The binder covered a largely helical face of the response regulator SirA from Cystobacterineae, along with an adjoining loop. This surface had a hydrophobic centre, with basic side chains on one flank and an aspartate on the other.

Target sequence: MYEPTRHRVSAFLVDARGKACPAPIIELAKALRTHASVELWADDPAAWADLEAFGQATGHRIEWPADTQPILRAVIDRAERP

Starting antibody Fv: VH: EVQLVESGGGLIQPGGSLRLSCSASEFTLSDYYLTWVRQAPGKGLEWVSIIFPEGWTKYADSVKGRFSISRDDSRNTLYLQMNSLRAEDTAVYYCARSEDDDDPDHVDLALDIWGQGTMVTVSS VL: QSALTQPPSASGSPGQSVTISCTGTRSDVKNLYYVSWYQQHPGKAPKLIISEDTKRASGVPARFSGSKSGNRASLTVSGLQTEDEADYYCSSLLDSKHPIVFGTGTKVTVL

Co-folded model of the target and the binder:
């Protein structure tokens, strides 16, 4: 399940599968307070739109997955504070 | 004392606009989840809007596009801008906060501190 | 239409127990998430009593207890006192569009 070699060096993992939105984004936001880069896993279909809105509100950079799997696996890099 | 105080309510005609304010004492608003809840006379509680510490917002469908939640961190004040007001918007409006922590495995949106409310009456 | 239904009223004599239910009414609601309970006296703001299904808020007496199973949550007030006469609301997270939903409310009367 977890692939440690892909994002292990630079990203803290938030595994929010099984959780209803907005909980996955809340957990992501909390992790970004202390980690510059976070990998988010979520399986609520609403997580895609919620993550996009979160990125727009915060300015954080989102690395979207290459495919549109049912499980969202994205990497979020914390923006420098304004 | 940890406290929220709403202001800015009043009587307004349908189609009008009003801005509510919510001032916080003894805590920093931007560290918390902040929520507006309303209660029509003799009715139950209805969620209106939330702003997250990071600035992300959500709205109830009944107010989306008409109401805007915002926060002024320099004044430690939460706002609700209400436009295109309708009779069904008549209610006491409460601001409230949800406790936050730094545990990414923990989510809780329970409203632990409430203001006393401000009355908005929309009447033709 | 309310997604969380409570009985409109409940009553008990001093010292008795009263239990208030909170039930998800949508057919797609299998579980309630992060249930909280609020007490509201007439003319006052709501006050948090229970969060996270069962956790009493600071300063809330032990006679208040919460439970949750599936799409139903309950608040029990044991050792009922006259000051417990109030309206009670449950709340839950349901989905992305409904991060906070309140129940229909229950008026508790102390006889």
């Amino acid at each position: 399940m977890y692939e440690p070699t892909r994002h292990r060096v630079s990203a803290f993992l938030v595994d929010a599968r099984g959780k209803a939105c907005p909980a996955p984004i809340i957990e992501l936001a909390k992790a970004l307070r202390t980690h510059a880069s976070v990998e988010l896993w979520a399986d609520d279909p609403a997580a895609w739109a919620d993550l996009e809105a979160f990125g727009q509100a915060t300015g954080h950079r989102i690395e979207w997955p290459a495919d549109t799997q049912p499980i969202l696996r994205a990497v979020i890099d914390r923006a420098e504070r304004p | 004392e940890v406290q929220l105080v709403e202001s800015g309510g009043g009587l307004i005609q349908p189609g009008g606009s009003l801005r509510l304010s919510c001032s916080a004492s003894e805590f920093t608003l931007s560290d918390y989840y902040l929520t507006w809840v309303r209660q029509a006379p003799g009715k139950g509680l209805e969620w209106v809007s939330i702003i997250f510490p990071e600035g992300w917002t959500k709205y109830a469908d009944s107010v989306k596009g008409r109401f805007s939640i915002s926060r002024d961190d320099s004044r430690n004040t939460l706002y609700l801008q209400m436009n295109s007001l309708r009779a069904e918007d008549t209610a006491v409006y409460y601001c409230a906060r949800s406790e936050d922590d730094d545990d990414p495995d923990h989510v809780d949106l329970a409203l632990d501190i409430w203001g006393q409310g401000t009355m908005v009456t929309v009447s033709s | 239409q309310s997604a969380l239904t409570q009985p409109p009223s409940a009553s008990g004599s001093p010292g008795q127990s009263v239990t208030i239910s909170c039930t998800g009414t949508r057919s797609d609601v299998k579980n309630l998430y992060y249930v909280s309970w609020y007490q509201q006296h007439p003319g006052k703001a709501p006050k948090l009593i229970i969060s996270e299904d069962t956790k009493r808020a600071s300063g809330v007496p032990a006679r208040f207890s919460g439970s949750k199973s599936g799409n139903r949550a309950s608040l029990t007030v044991s050792g009922l006192q006259t000051e417990d006469e109030a309206d009670y609301y449950c709340s839950s997270l349901l989905d992305s569009k409904h991060p906070i939903v309140f129940g229909t409310g229950t008026k508790v009367t102390v006889l």

Nothing was measured in a lab: every structure and every outcome was computed. Antibody residues carry H: or L: and are numbered sequentially along each chain, while target residues have no prefix.

At the start, H:Tyr33, H:Phe52, H:Val107 and H:Leu109 surrounded Ile26, while CDR-H2 and CDR-L3 met over Pro22 and Asp50. The aspartate-rich CDR-H3 faced Lys30 and Arg33. This Fv was the first running best, and each design was made from the running best of the moment.

## Design 1

With H:H106W and L:P99Y, binding was predicted to be far poorer, and neither was kept. The tryptophan preserved the main-chain hydrogen bond to Lys30, and the tyrosine stayed on Pro22 while adding a hydrogen bond to Asp50. However, H:Trp56 and H:Lys58 came off Pro22, and L:Ser96 lost its backbone bond with Cys21. Crowding around Pro22 seemed plausible, though either mutation could have been responsible.

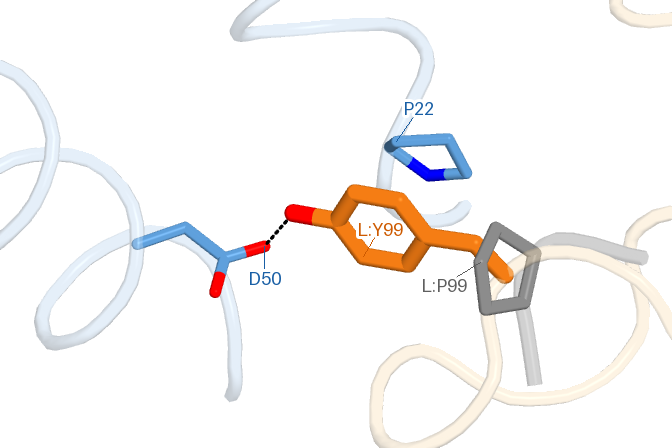
L:P99Y beside Pro22 and Asp50, with the old side chain gray, the new one orange and target residues blue. Throughout, dashed lines are the polar contacts of just the one model drawn; the text counts only contacts that most of the models share.

## Design 2

The computed effect of L:S96T was neutral, so the serine stayed. It had hydrogen-bonded to Asp50 and, backbone to backbone, to Cys21. Threonine only grazed Ala20 and Cys21, and H:Val107 left Ala23, which suggested that these contacts were dispensable.

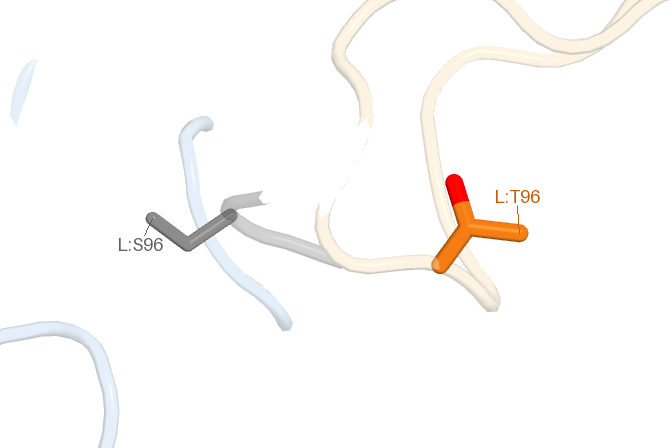
L:S96T, with the old binder laid onto the new pose.

## Design 3

After H:D101Y, predicted affinity held, and the running best stood. A salt bridge with Lys30 and a main-chain bond to Arg33 gave way to a main-chain bond to Lys30. H:Asp102 also lost its salt bridge with Arg33, while H:Pro104 settled against Lys30, perhaps in compensation.

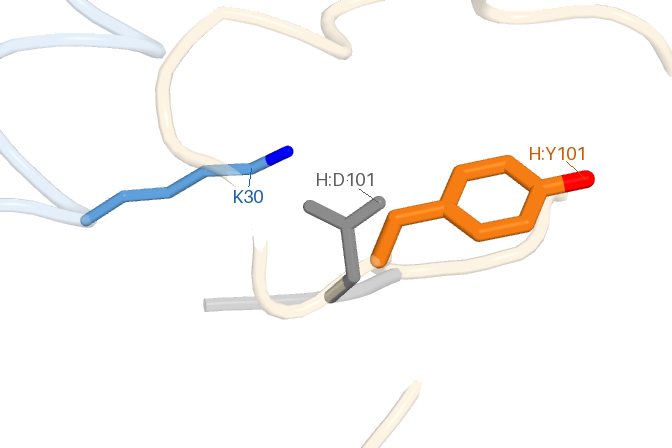
H:D101Y next to Lys30.

## Design 4

With L:L93V, modelled binding was poorer, and leucine was retained. It had rested on Pro22, whereas the shorter valine scarcely reached Cys21 or Pro22. H:Lys58 lost its Pro22 contact too. The position apparently needed enough length to meet the proline ring.

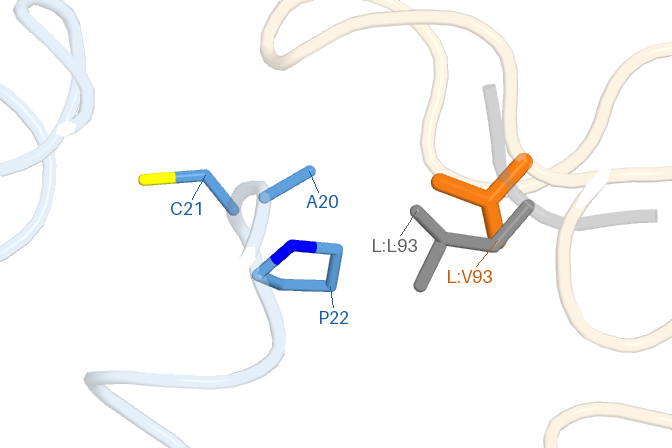
L:L93V with Ala20, Cys21 and Pro22.

## Design 5

Together, H:Y33E and H:E54D were neutral for predicted binding and were not adopted. H:Glu33 exchanged the tyrosine's packing on Ile26 for a salt bridge with Arg33. The shortened H:Asp54 lost Arg33 and Ala29 but still touched Phe54 and Thr58. Arg33 had in effect changed partners, which may explain the even result.

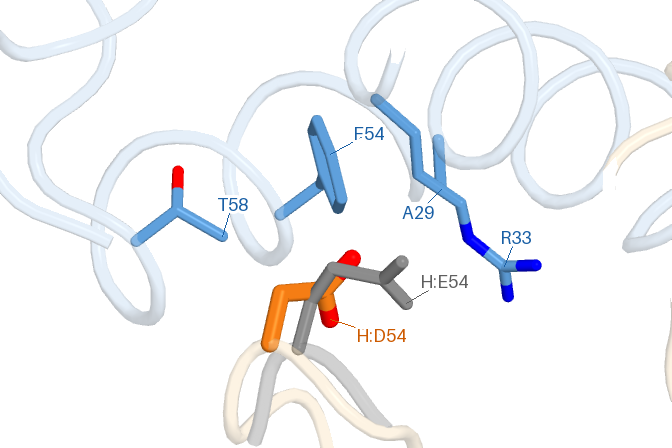
H:E54D among Ala29, Arg33, Phe54 and Thr58.

## Design 6

Following H:D100N, computed affinity stayed about level, and the aspartate remained. Its salt bridge with Arg33 became a hydrogen bond from the amide. With other carboxylates still around that arginine, a neutral partner seemed sufficient here.

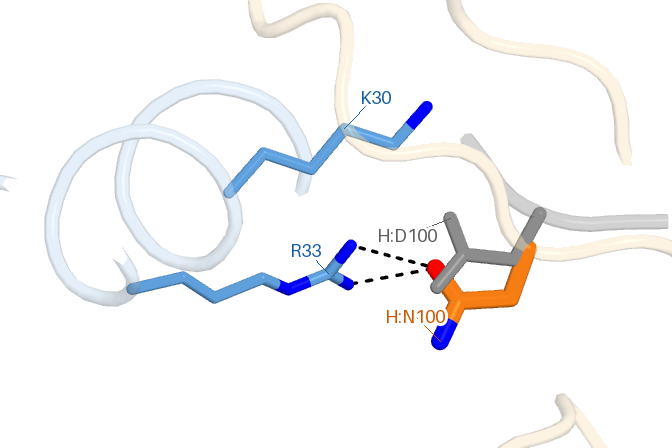
H:D100N near Lys30 and Arg33.

## Design 7

With H:D105H, binding was expected to be comparable, and the mutation was set aside. The aspartate had sat close to the like-charged Glu27, while histidine only brushed Lys19 and Glu27. Removing the apparent repulsion bought nothing, possibly because solvent already screened it.

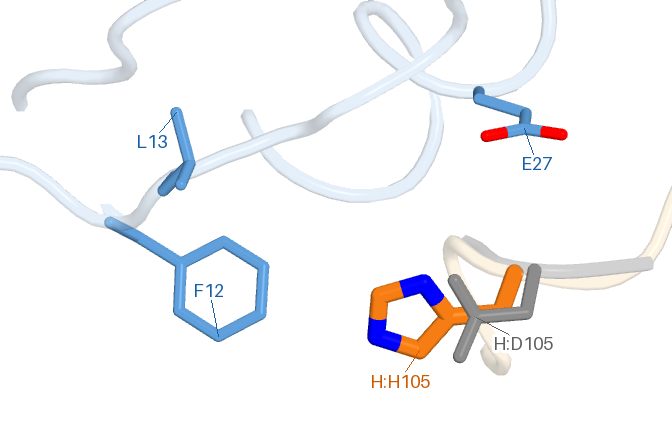
H:D105H with Phe12, Leu13 and Glu27.

## Design 8

H:K58H was unfavorable for predicted binding and was dropped. Lysine had laid its aliphatic stem on Pro22 and paired its charge with Asp50. Histidine, shorter and mostly neutral, made no lasting contact, and L:Pro99 also left Pro22. A new main-chain bond from H:Asp101 to Lys30 apparently could not make up the loss.

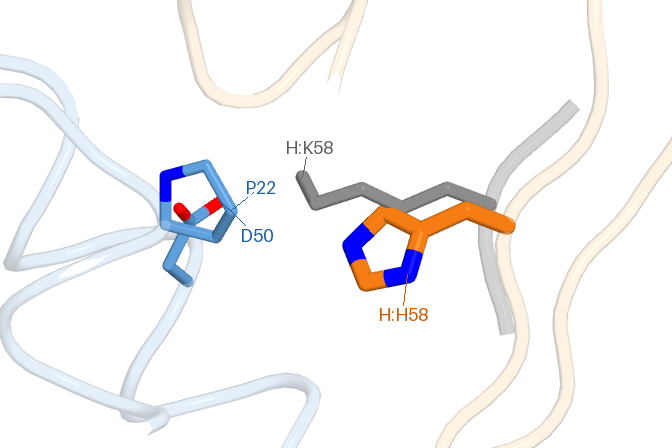
H:K58H opposite Pro22 and Asp50.

## Design 9

As a result of H:D100W and H:V107E, predicted affinity fell sharply, and both were discarded. Tryptophan lay against Arg33 in place of a salt bridge. Glutamate kept the valine's contacts with Ala23, Ile26 and Glu27 and paired with Lys19, but brought negative charge close to Glu27.

H:Asp101 switched its main-chain bond from Arg33 to Lys30, H:Asp102 lost Arg33, and the L:Ser96 bond with Cys21 lapsed into simple packing. Repulsion and the thinned network around Arg33 could both have contributed.

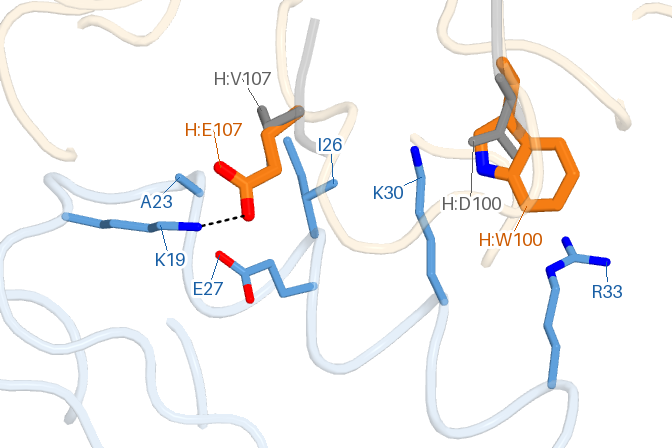
H:V107E and H:D100W with Lys19, Ala23, Ile26, Glu27, Lys30 and Arg33.

## Design 10

With H:D103R, modelled binding was comparable, leaving the running best unchanged. Both residues bonded to Lys30 through the main chain, which probably explained why a charge reversal was tolerated. Nearby, H:Asp101 moved its own backbone bond from Arg33 to Lys30.

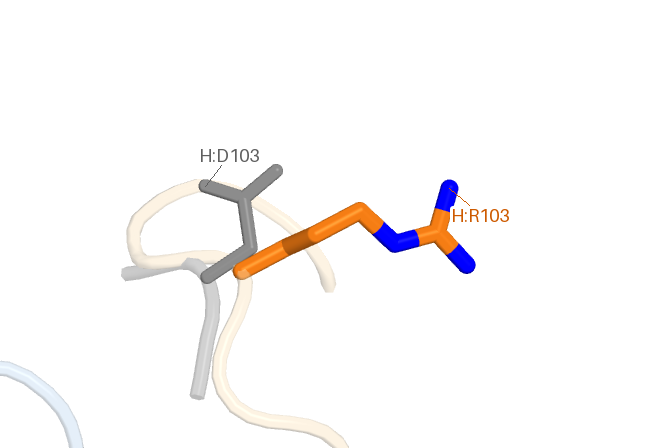
The old and new side chains of H:D103R.

## Design 11

The pair H:F52H and H:D101L was strongly unfavorable for computed binding and went no further. H:Phe52 had packed against Ile26, and H:Asp101 had engaged Lys30 and Arg33. The mutant could not be placed reliably, so its contacts were unknown. Since H:Asp101 had tolerated tyrosine, I suspected the more polar ring beside Ile26, but that mutation was not tested alone.

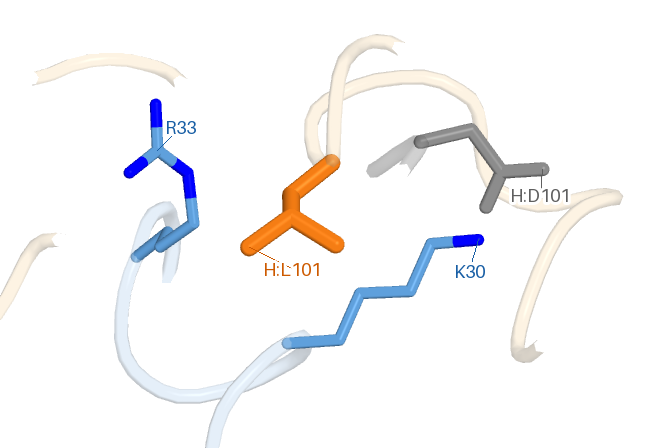
H:D101L with Lys30 and Arg33.

## Design 12

After H:W56N and L:L93F, expected affinity dropped steeply, and neither was retained. The tryptophan had spanned Pro22, Ile25, Asp50, Ala53 and Phe54, with the leucine also on Pro22. No trustworthy binding mode emerged. Asparagine could hardly have covered the indole's footprint, although the phenylalanine may also have fitted poorly.

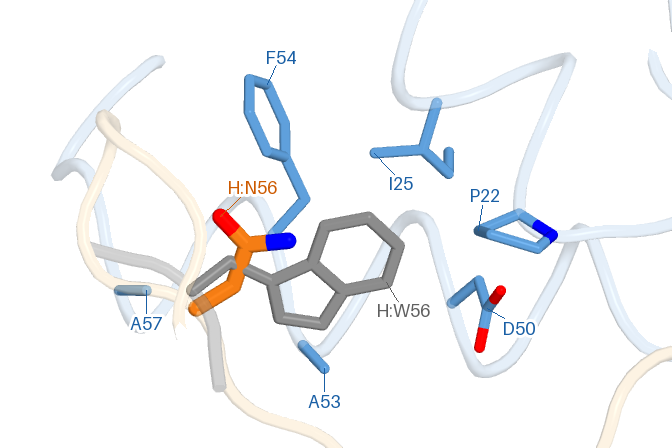
H:W56N with Pro22, Ile25, Asp50, Ala53, Phe54 and Ala57.

## Design 13

With H:P104I, binding was predicted to be better, and this design became the running best. Proline had touched only Ala31, whereas isoleucine also reached Phe12, Glu27 and Lys30. The branched side chain probably buried more nonpolar surface, including the aliphatic stems of the charged residues.

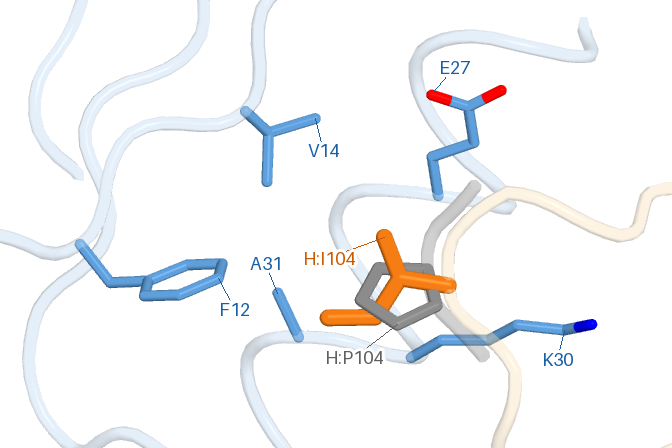
H:P104I with Phe12, Val14, Glu27, Lys30 and Ala31.

## Design 14

L:L93R with L:K97P was favorable for modelled binding, and both joined H:P104I in the running best. Arginine kept the leucine's packing on Pro22 and added a hydrogen bond to the Ala20 backbone. Proline skimmed Cys21 and Ala46, where lysine had made no stable contact.

H:Phe52 gained packing on Pro22 and H:Lys58 on Asp50, while L:Ser96 gave up its bonds to Cys21 and Asp50. The arginine's reach fitted the lesson from valine, but the proline may equally have helped by shaping the loop.

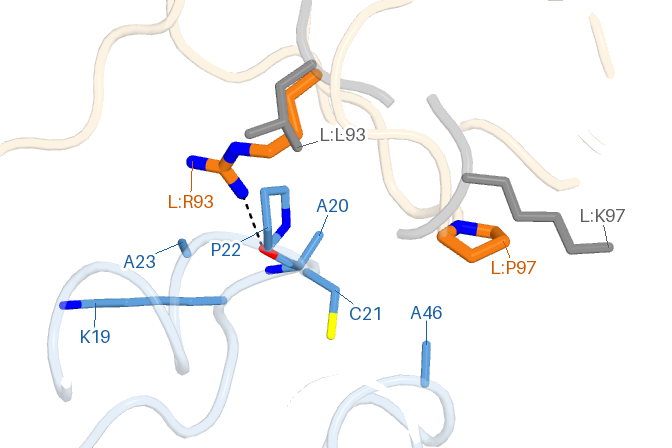
L:L93R and L:K97P with the Lys19 to Ala23 stretch and Ala46.

## Design 15

As a result of H:Y33F and L:I100Y, predicted affinity increased, and both were carried into the running best. H:Phe33 lay on Ile26 as the tyrosine had, and neither L:Ile100 nor its replacement made steady contact with the target.

Elsewhere, H:Lys58 picked up Pro22, H:Val107 picked up Glu27, and L:Ser96 hydrogen-bonded to Asp44. H:Trp56 left Pro22, H:Asp101 lost a backbone bond to Lys30, and H:Asp105 lost a salt bridge with Lys19. These mixed shifts did not clearly explain the gain.

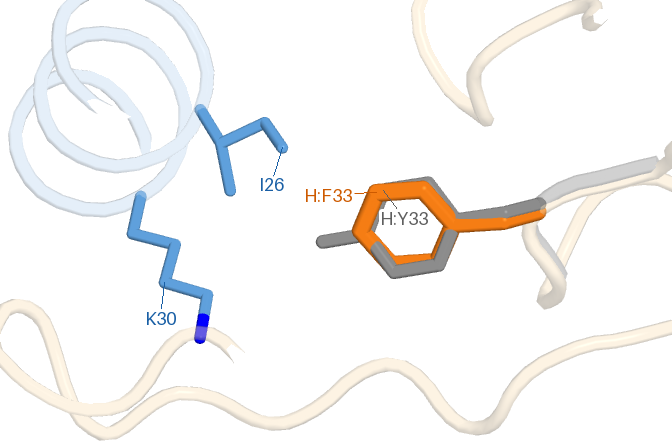
H:Y33F beside Ile26 and Lys30.

## Design 16

With H:K58I, computed binding was poorer, so the lysine stayed. Isoleucine still met Pro22 but lost both the packing and the salt bridge with Asp50. H:Phe52 shifted from Pro22 to Ile25 and Ala29, H:Trp56 gained Ala57, H:Glu54 left Phe54, and H:Asp102 released Arg33. Taken with the histidine result, this suggested that the charge pair with Asp50 mattered.

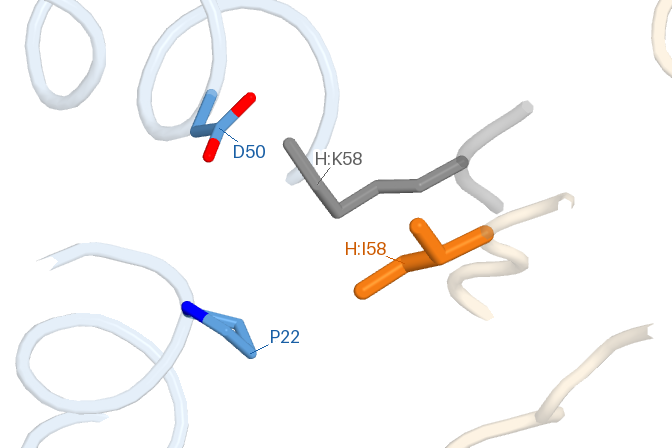
H:K58I with Pro22 and Asp50.

## Design 17

The predicted effect of H:F52Q with H:D102Y was highly unfavorable, and the pair was rejected. H:Phe52 had bridged Pro22 and Ile26, and H:Asp102 had paired with Arg33. The new complex was too uncertain to read contacts from. A polar replacement for H:Phe52 had again accompanied a large loss, though again alongside another mutation.

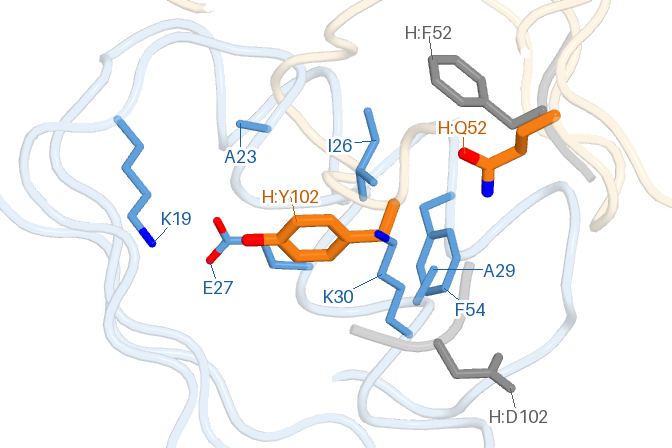
H:D102Y and H:F52Q laid onto the earlier design's pose, with target residues including Ile26, Glu27, Lys30 and Phe54.

## Design 18

Following H:H106M and L:P97V, modelled affinity decreased greatly, and the running best stood. Methionine kept the main-chain bond to Lys30, but valine lost the contact that proline had by then made with Ala46. H:Lys58 left Pro22 and L:Ser96 lost Asp44, while H:Glu54 gained Thr58. A change in the shape of CDR-L3 was one possible cause, and an unseen structural role for the histidine was another.

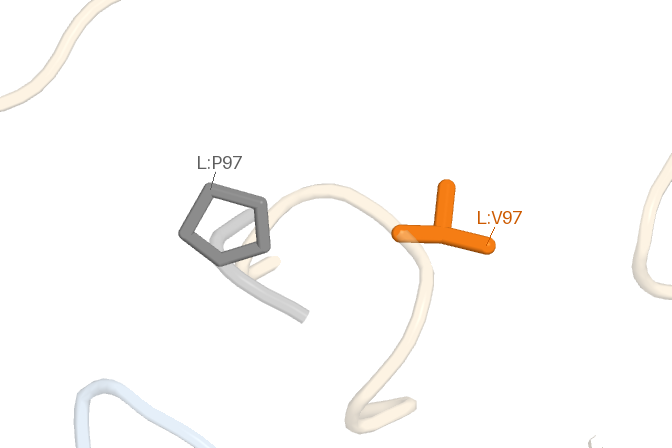
L:P97V, with the old binder superposed on the new pose.

## What the target asked of a binder

The best overall was design 15, carrying H:Y33F, H:P104I, L:L93R, L:K97P and L:I100Y. It was predicted to bind far better than the starting Fv, with a confidently modelled interface.

Final sequence: VH: EVQLVESGGGLIQPGGSLRLSCSASEFTLSDYFLTWVRQAPGKGLEWVSIIFPEGWTKYADSVKGRFSISRDDSRNTLYLQMNSLRAEDTAVYYCARSEDDDDIDHVDLALDIWGQGTMVTVSS VL: QSALTQPPSASGSPGQSVTISCTGTRSDVKNLYYVSWYQQHPGKAPKLIISEDTKRASGVPARFSGSKSGNRASLTVSGLQTEDEADYYCSSRLDSPHPYVFGTGTKVTVL

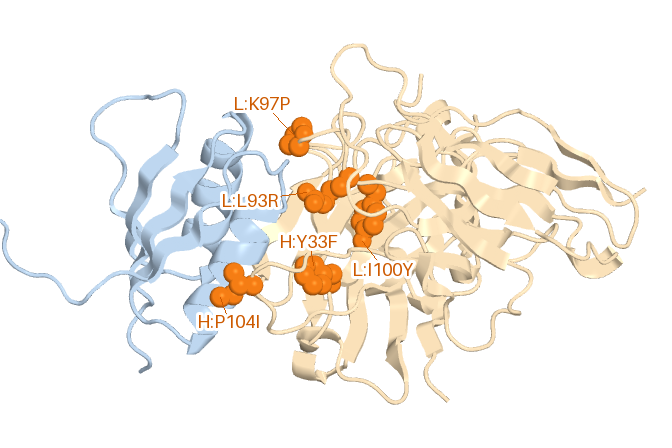
The whole final complex, with the target pale blue, the binder pale orange and side chains that differ from the start as orange spheres.

The predictions favored a hydrophobic cover over Pro22, Ile25 and Ile26, built from the aromatic H:Phe33, H:Phe52 and H:Trp56 and the aliphatic H:Val107, H:Leu109 and L:Pro99. Single mutations gave the clearest guidance: a long cation at H:Lys58 for Asp50, a branched hydrophobe at H:Ile104 reaching toward Phe12, and more length than valine at L:93. Arginine there, which also bonded to the Ala20 backbone, was favored together with L:Pro97.

Around Lys30 and Arg33, the models placed acidic side chains and CDR-H3 main-chain hydrogen bonds, yet H:Asp100, H:Asp101, H:Asp103 and H:Asp105 each tolerated a replacement. The predictions argued against removing H:Lys58 or shortening L:93. On the weaker evidence of paired mutations, they also disfavored polar residues at H:52, H:56 or H:107, a bulky ring at L:99, and replacing H:His106 or L:Pro97.